Side-chain swaps in a nanobody against a DUF7793 domain protein

A lysine projected from a helix of the target, a DUF7793 domain-containing protein from Flavobacteriaceae, placing a positive charge beside a patch of valines and leucines. This surface was the site for a series of nanobody (VHH) variants. All structures and changes in binding were computed, and none was measured in the laboratory.

Target sequence: MNGIGHTKHAKFWIKNEILHCTYNEIKLLDLATAQSIVRDRLQFQQEVSYPVFCDIRNVMSWEKAARDYLAKNGSVLAKAVAIYDDRHIAEVMSKFYLNKNKPLVPSKLFNNYYEAIEFLNQFL

Starting nanobody sequence: EVQLVESGGGVVQPGGSLRLSCAASGFTVSSYAMAWYRQAAGIERELIASIFRFDDTLYVDSVKGRFTISRDNSENTMYLQMNSLRAEDTGLYYCARFGTGSDTRGYWGQGTLVTVSS

This is the structural model for those sequences.
Amino acid sequence: MNGIGHTKHAKFWIKNEILHCTYNEIKLLDLATAQSIVRDRLQFQQEVSYPVFCDIRNVMSWEKAARDYLAKNGSVLAKAVAIYDDRHIAEVMSKFYLNKNKPLVPSKLFNNYYEAIEFLNQFL
Amino acid sequence: EVQLVESGGGVVQPGGSLRLSCAASGFTVSSYAMAWYRQAAGIERELIASIFRFDDTLYVDSVKGRFTISRDNSENTMYLQMNSLRAEDTGLYYCARFGTGSDTRGYWGQGTLVTVSS
């Protein structure tokens, strides 16, 4: 469970008991890609739950089916989820989406890295 | 209170099939994401298949097309149908329940041994 897990669509590492997930450059994140990222995260986590930091700044756009899949299934083995994106339009879309889909774990969008980590530290 | 009991392992020839069962107690199988892991000698456990709360499934590439995860809510049991078995599928198979929502605890069974040999 040490070091950085590089996969086709994301990289994962654990720092201070927080799972970090940085999505790679993706022009359109489709359903198959979302499924692959969840699979790779679960393999990396090896049954251990963590607060999860998701850096999505490298994703240009999202297929609706992918967003729906992640809302349903993306919180497995997560104690809480912080979505990090400092682009203004992504903040607006993520806020409406999270409120409508009622995530299974505490989940919040951040445009500041340290505030995201501060939020996640509450769930260690 | 939460218990997971695997069964259905055994010795089988290459190309054969087995069906593993994971009987659950202390929770409803449809309310949680669940998974099968396998552990070959000298290797860490690896996730091989998952089934999510709304029956979405996920498989690793090495078993996709050969293995099928499912569950039967009336028997509170999860299954792994394994077809076209290969020697590299030999290992100890564990079922697991993932934590979710306010219940973040994960649980494991004790494992059932699958041996694929000629």

Residues were numbered sequentially along each chain, without an antibody numbering scheme. In the starting model that lysine, Lys72, formed a salt bridge with Asp56 of the binder's CDR2 loop and lay against binder Phe54. The target's nonpolar patch of Val38, Leu42, Val76 and Leu77 was covered by binder Ala33, Phe52, Leu58 and Phe98. Each variant was built on the best design so far, the incumbent, and compared with it.

1. According to the prediction, F54S with D56E made the binder far worse at holding the target. In the starting CDR2, Phe54 had rested on target Lys72, while Asp56 paired with that lysine and hydrogen-bonded to target Asn73. Serine removed an aromatic ring, and glutamate carried the negative charge one methylene farther out. The variant could not be placed reliably on the target, and this comparison alone could not separate the swaps.

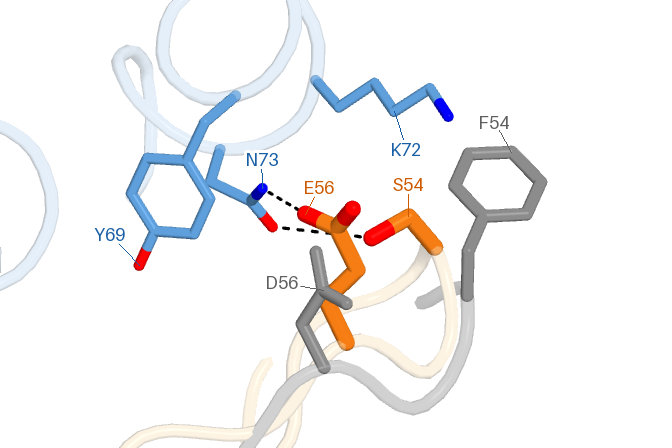
Binder swaps D56E and F54S near target Tyr69, Lys72 and Asn73, with old side chains in gray, new ones in orange and target residues in blue. The close-ups each come from a single predicted structure, whose polar contacts are dashed; some don't hold up in repeat predictions, and the text doesn't count them.

2. For predicted binding, D56W with F98I was strongly detrimental. Tryptophan could not reproduce the salt bridge from Asp56 to target Lys72. In CDR3, isoleucine replaced a ring that had spread across target Leu42, Val76 and Leu77. Either loss might have mattered, but no dependable model of the complex emerged, and the starting design remained the incumbent.

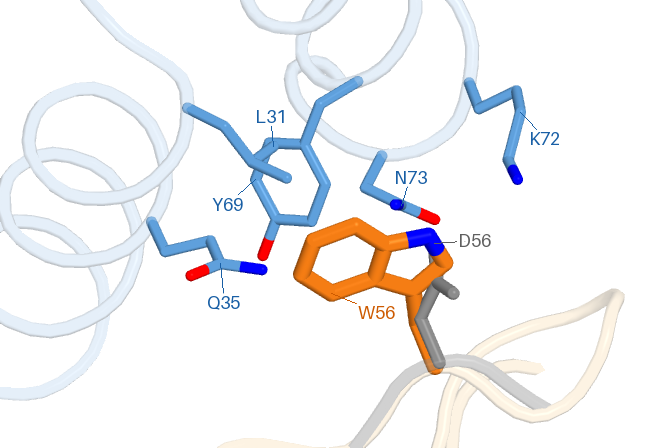
Binder swap D56W, laid onto the earlier design's pose, with target Leu31, Gln35, Tyr69, Lys72 and Asn73.

3. With F54S alone on the binder, predicted affinity increased relative to the incumbent. Ser54 still lay against target Lys72, as the phenylalanine had, and added a hydrogen bond to target Asn73. A small hydroxyl side chain apparently suited this polar spot better than a ring did. Variant 1 differed from this design only by D56E, which implicated the longer acid in that failure. F54S was carried forward.

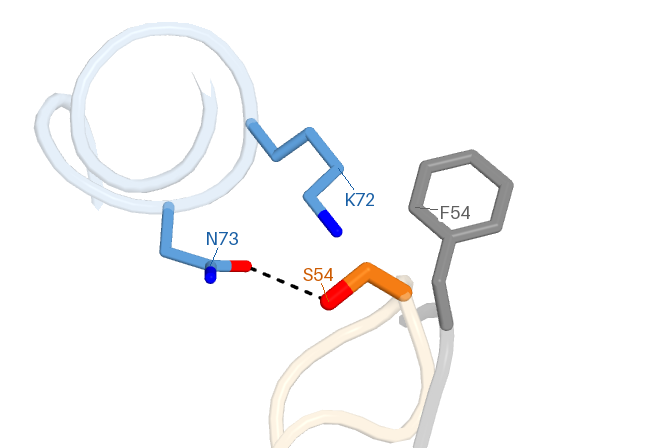
Binder swap F54S beside target Lys72 and Asn73.

4. Introduced into CDR3, T104Y compromised the modelled affinity. Thr104 had touched target Ser49 and Lys79, both in loops, whereas Tyr104 kept only the lysine. An aromatic ring can lie along the aliphatic part of a lysine, but here that seemed not to repay the loss of Ser49. The incumbent was unchanged.

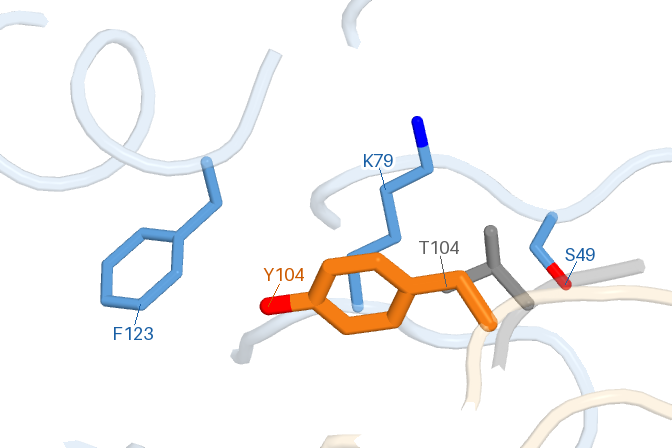
Binder swap T104Y with target Ser49, Lys79 and Phe123.

5. Following G101P in CDR3, the complex was predicted to be less stable. Gly101 had only grazed target Val105, and proline made fuller contact with it. Elsewhere, however, binder Arg53 lost its contact with target Leu104, and binder Ser54 no longer rested on target Lys72. Proline restricts the backbone, so the local gain may have come at the price of shifting CDR2 against the target. The swap was set aside.

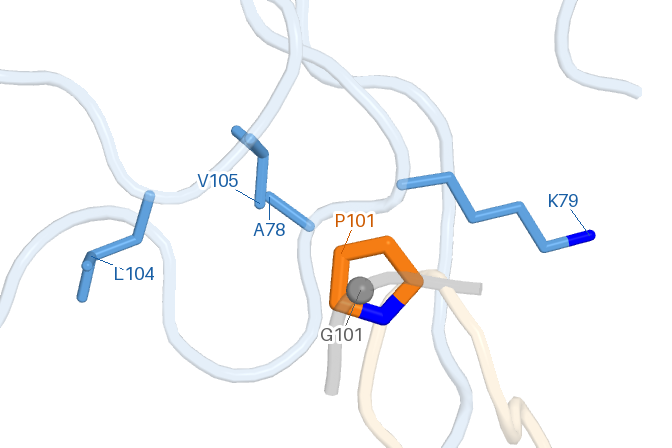
Binder swap G101P with target Ala78, Lys79, Leu104 and Val105.

6. Combining G101P and T104Y made the binder, by the prediction, much worse at holding the target. The incumbent's Gly101 had brushed target Val105, and its Thr104 had met target Ser49 and Lys79. The new contacts were too uncertain to read. Each swap had been unfavorable alone, and neither rescued the other.

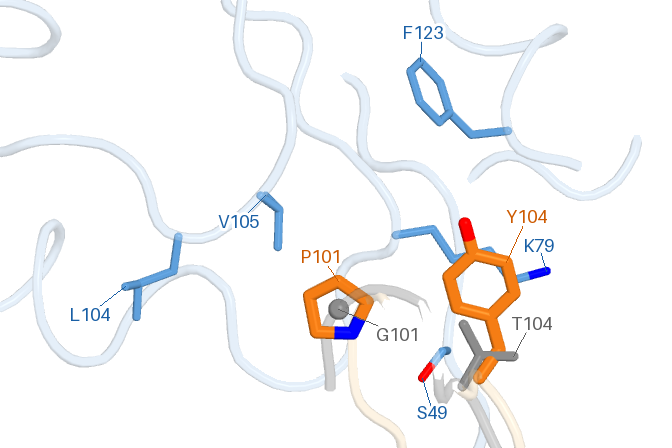
Binder swaps T104Y and G101P with target Ser49, Lys79, Leu104, Val105 and Phe123.

7. For modelled binding, G101R was severely detrimental. A long, positively charged side chain replaced a glycine that had scarcely reached target Val105, and no trustworthy bound arrangement was found. Arginine may have been a poor match for this nonpolar stretch of target loop, or CDR3 may have needed the backbone freedom of glycine. Gly101 was retained.

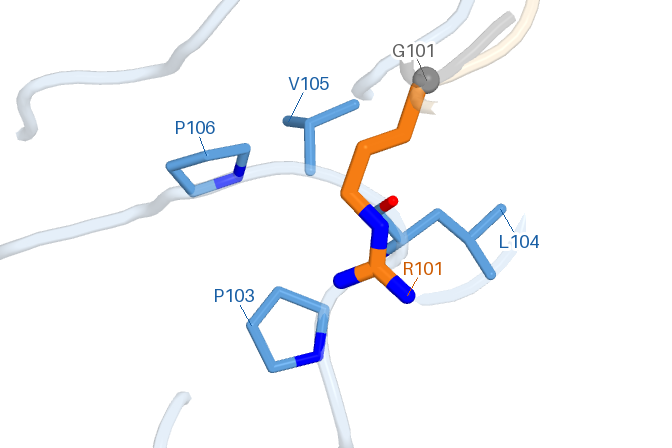
Binder swap G101R with target Pro103, Leu104, Val105 and Pro106.

8. With S50G and D56Q in CDR2, computed affinity fell far below that of the incumbent. Ser50 had made only marginal contact with target Leu42, while Asp56 had engaged target Lys72 and Asn73. Glutamine can form hydrogen bonds but has no charge for a salt bridge, making it the likelier cause. The complex was not modelled with confidence, however, and a contribution from Gly50 could not be excluded.

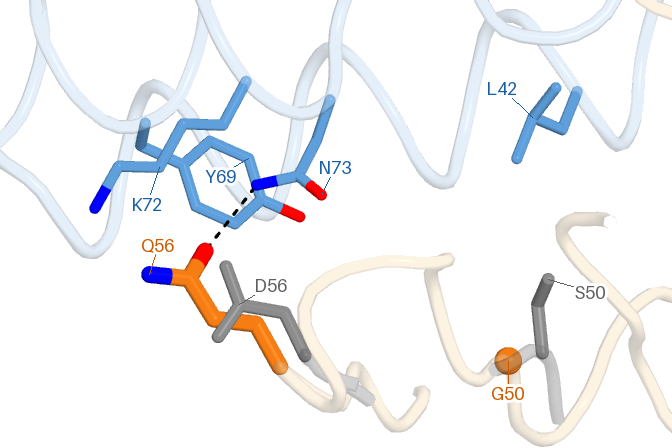
Binder swaps D56Q and S50G with target Leu42, Tyr69, Lys72 and Asn73.

9. Introduced into CDR2, S54W lowered the expected affinity. Trp54 lay against target Lys72 and reached Leu104, but gave up the serine's hydrogen bond to Asn73. Farther away, binder Leu58 gained contact with target Gln35, and binder Thr104 gained a backbone hydrogen bond to target Ser49, while binder Leu47 ceased to pack against target Gln43. The added contacts apparently did not make up for those lost, and Ser54 stayed.

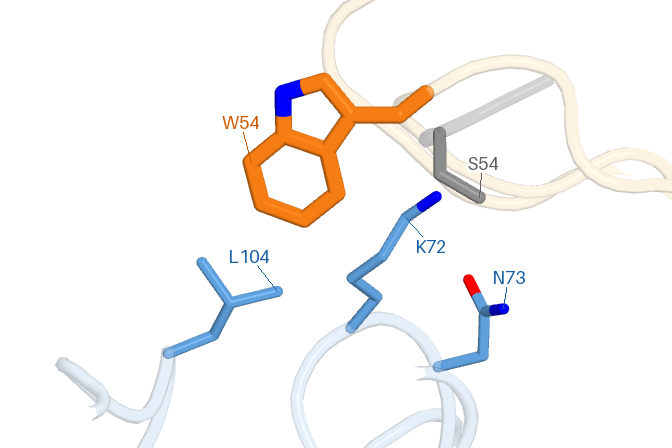
Binder swap S54W with target Lys72, Asn73 and Leu104.

10. Following T104Y and G106S in CDR3, the modelled complex was more stable. Gly106 had hardly met target Glu47, whereas Ser106 lay against it and hydrogen-bonded to its backbone. Tyr104 kept the contact with target Lys79 and made a backbone hydrogen bond to Ser49, where threonine had simply packed. Binder Leu47 lost its backbone hydrogen bond to target Gln43, and binder Asp56 sat less snugly against target Asn73. Since T104Y alone had been unfavorable, G106S made the difference in this background, perhaps by anchoring the loop, although it was not tested without the tyrosine. Both swaps joined F54S in the incumbent.

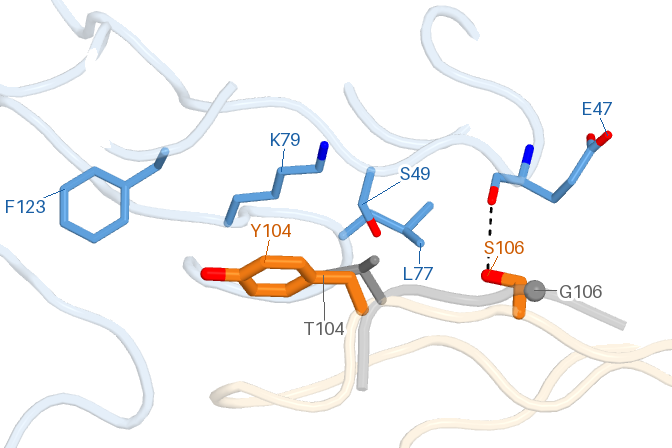
Binder swaps T104Y and G106S with target Glu47, Ser49, Leu77, Lys79 and Phe123.

11. According to the prediction, G101L left the binder far less able to hold the target. In the new incumbent, Gly101 skimmed target Leu104 and Val105. Leucine was a reasonable chemical match for these nonpolar neighbors, yet the variant found no convincing position on the target and was dropped. Charge alone therefore seemed an insufficient explanation for the earlier arginine result.

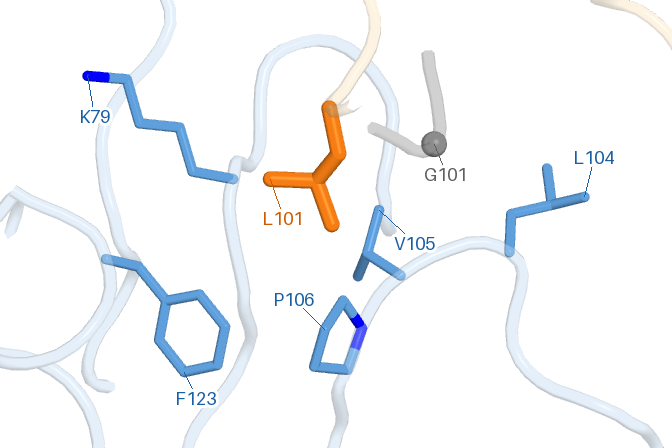
Binder swap G101L, laid onto the earlier design's pose, with target Lys79, Leu104, Val105, Pro106 and Phe123.

12. For computed binding, G101I was highly detrimental. Isoleucine put a branch close to the backbone where glycine had lightly touched target Leu104 and Val105, and its own contacts could not be established. Proline, arginine, leucine and isoleucine had all fared worse than glycine, suggesting that this position needed either minimal bulk or a backbone conformation that glycine adopts most easily.

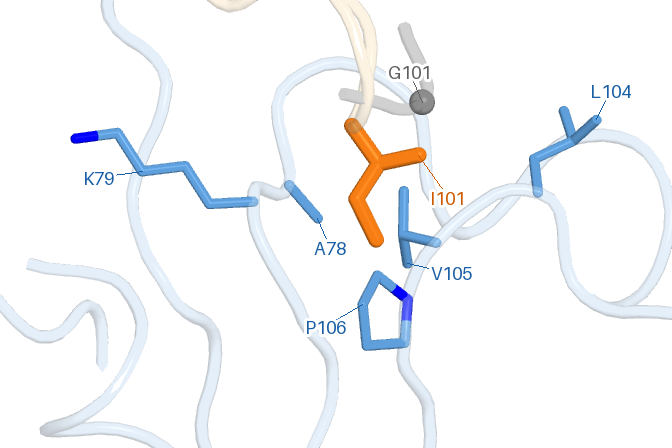
Binder swap G101I, superimposed on the earlier design's pose, with target Ala78, Lys79, Leu104, Val105 and Pro106.

13. With S54K on the binder, predicted affinity decreased sharply relative to the incumbent. Ser54 had rested on target Lys72 and hydrogen-bonded to Asn73. No reliable complex was obtained with lysine, but it would plausibly have forfeited that bond and brought a like charge next to target Lys72. The serine was kept.

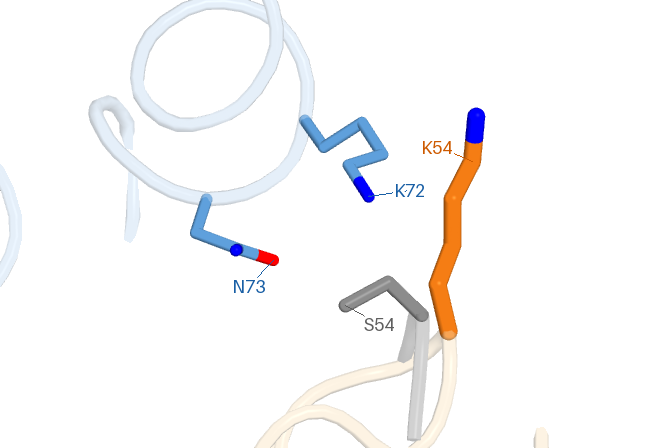
Binder swap S54K, laid onto the earlier design's pose, with target Lys72 and Asn73.

14. Introduced together, S54G in CDR2 and G99A in CDR3 badly compromised the computed affinity. Gly54 lost the hydrogen bond to target Asn73 and nearly all contact with Lys72. Ala99, like the glycine before it, only brushed target Leu77, and added a faint touch on Ser49. Binder Glu44 gained a hydrogen bond to target Gln46, but binder Asp56 came away from target Tyr69. A loosened CDR2 offered a reasonable explanation, though neither swap was tested alone. Both were discarded.

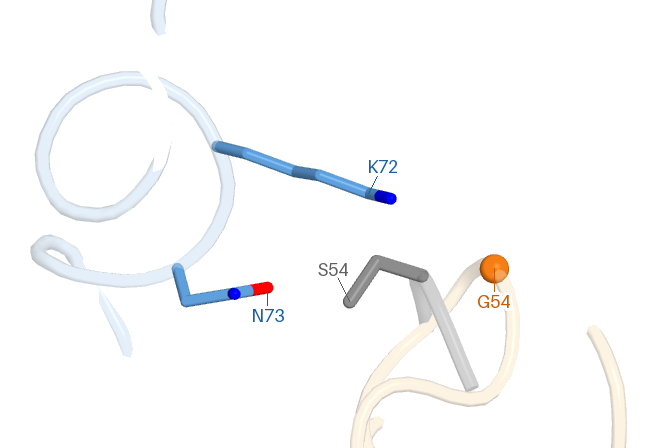
Binder swap S54G beside target Lys72 and Asn73.

15. Following D56S, the complex was predicted to be far less stable. Asp56 had lain against target Tyr69, paired with Lys72 and hydrogen-bonded to Asn73. The serine variant gave no credible bound structure, but as a single swap it tied the loss directly to position 56. A short, neutral hydroxyl side chain apparently could not stand in for the carboxylate, and the incumbent held.

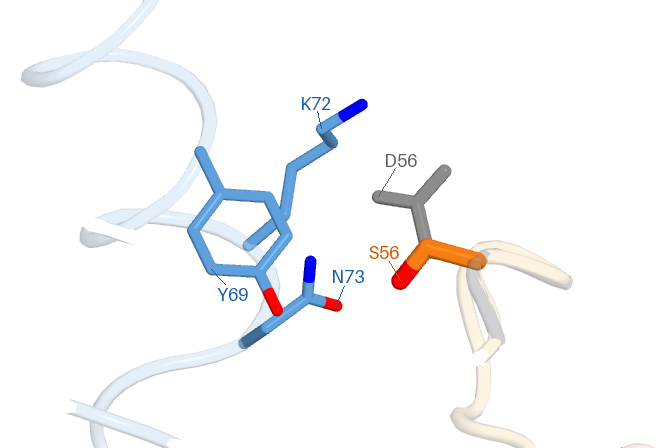
Binder swap D56S, superimposed on the earlier design's pose, with target Tyr69, Lys72 and Asn73.

16. In the prediction, D56N with L58Q made the binder much poorer at holding the target. Asparagine kept roughly the shape of Asp56 but removed the charge facing target Lys72. Glutamine put a polar amide where Leu58, also in CDR2, had covered target Val38 and Arg39. With the binder's placement uncertain and neither swap isolated, the loss could not be apportioned. Neither was carried forward.

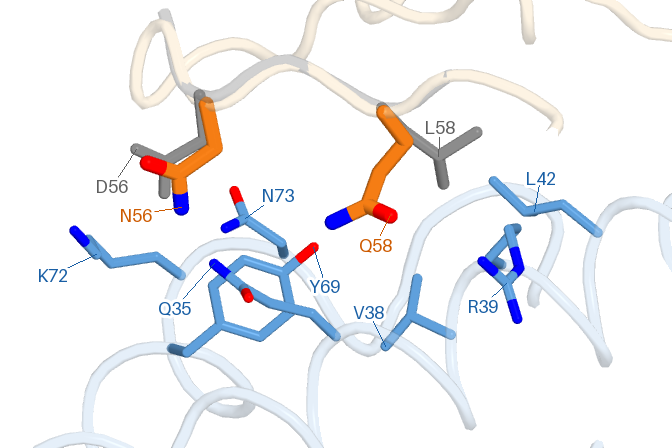
Binder swaps L58Q and D56N, laid onto the earlier design's pose, with target Gln35, Val38, Arg39, Leu42, Tyr69, Lys72 and Asn73.

17. For predicted binding, A33T in CDR1 was beneficial. Thr33 sat against target Val76, just as alanine had, and binder Tyr37 lost a hydrogen bond to the backbone of target Gln46. These contacts did not explain the gain, although the somewhat larger threonine may have filled the space beside the valine more closely. The swap was kept.

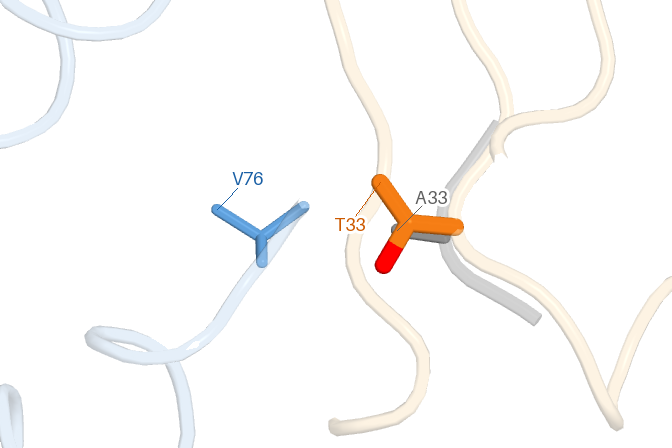
Binder swap A33T beside target Val76.

Variant 17, carrying A33T, F54S, T104Y and G106S, was the best design of the series. Its predicted binding was far better than that of the start, and its interface was modelled with moderate confidence.

Final nanobody sequence: EVQLVESGGGVVQPGGSLRLSCAASGFTVSSYTMAWYRQAAGIERELIASIFRSDDTLYVDSVKGRFTISRDNSENTMYLQMNSLRAEDTGLYYCARFGTGSDYRSYWGQGTLVTVSS

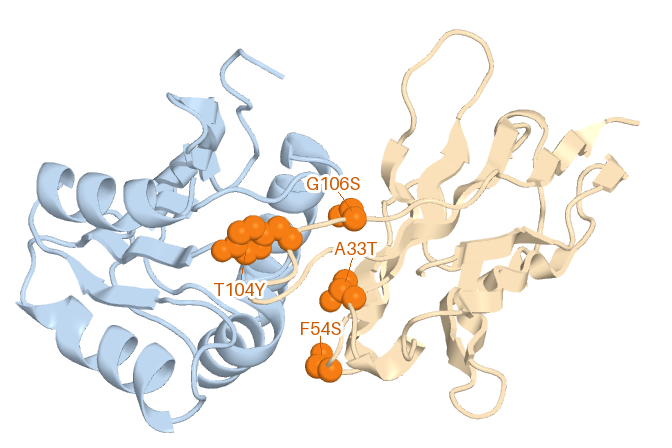
The whole final complex, with the target in pale blue, the binder in pale orange and the side chains that differ from the start as orange spheres.

Taken together, the predictions favored a binder that met target Lys72 and Asn73 with short polar side chains: aspartate at position 56 for the salt bridge, and serine at 54 for an added hydrogen bond. Over the target's nonpolar patch, the best model placed binder Phe52, Leu58 and Phe98, with threonine preferred to alanine at 33. In CDR3, the predictions favored Ser106 against target Glu47, paired with Tyr104 at target Ser49 and Lys79. The binder's framework also took part, with Asp61 forming a salt bridge to target Arg39, Leu47 resting on target Gln43 and Trp108 on target Glu47. These framework residues and Phe52 were never varied, and Leu58 and Phe98 were changed only alongside Asp56, so their importance was inferred from their contacts.

The predictions disfavored every variant that replaced binder Asp56, even with glutamate. They also argued against aromatic rings or lysine at position 54, against Tyr104 without Ser106, and against each replacement tried for Gly101, where the modelled complex did best with no side chain at all.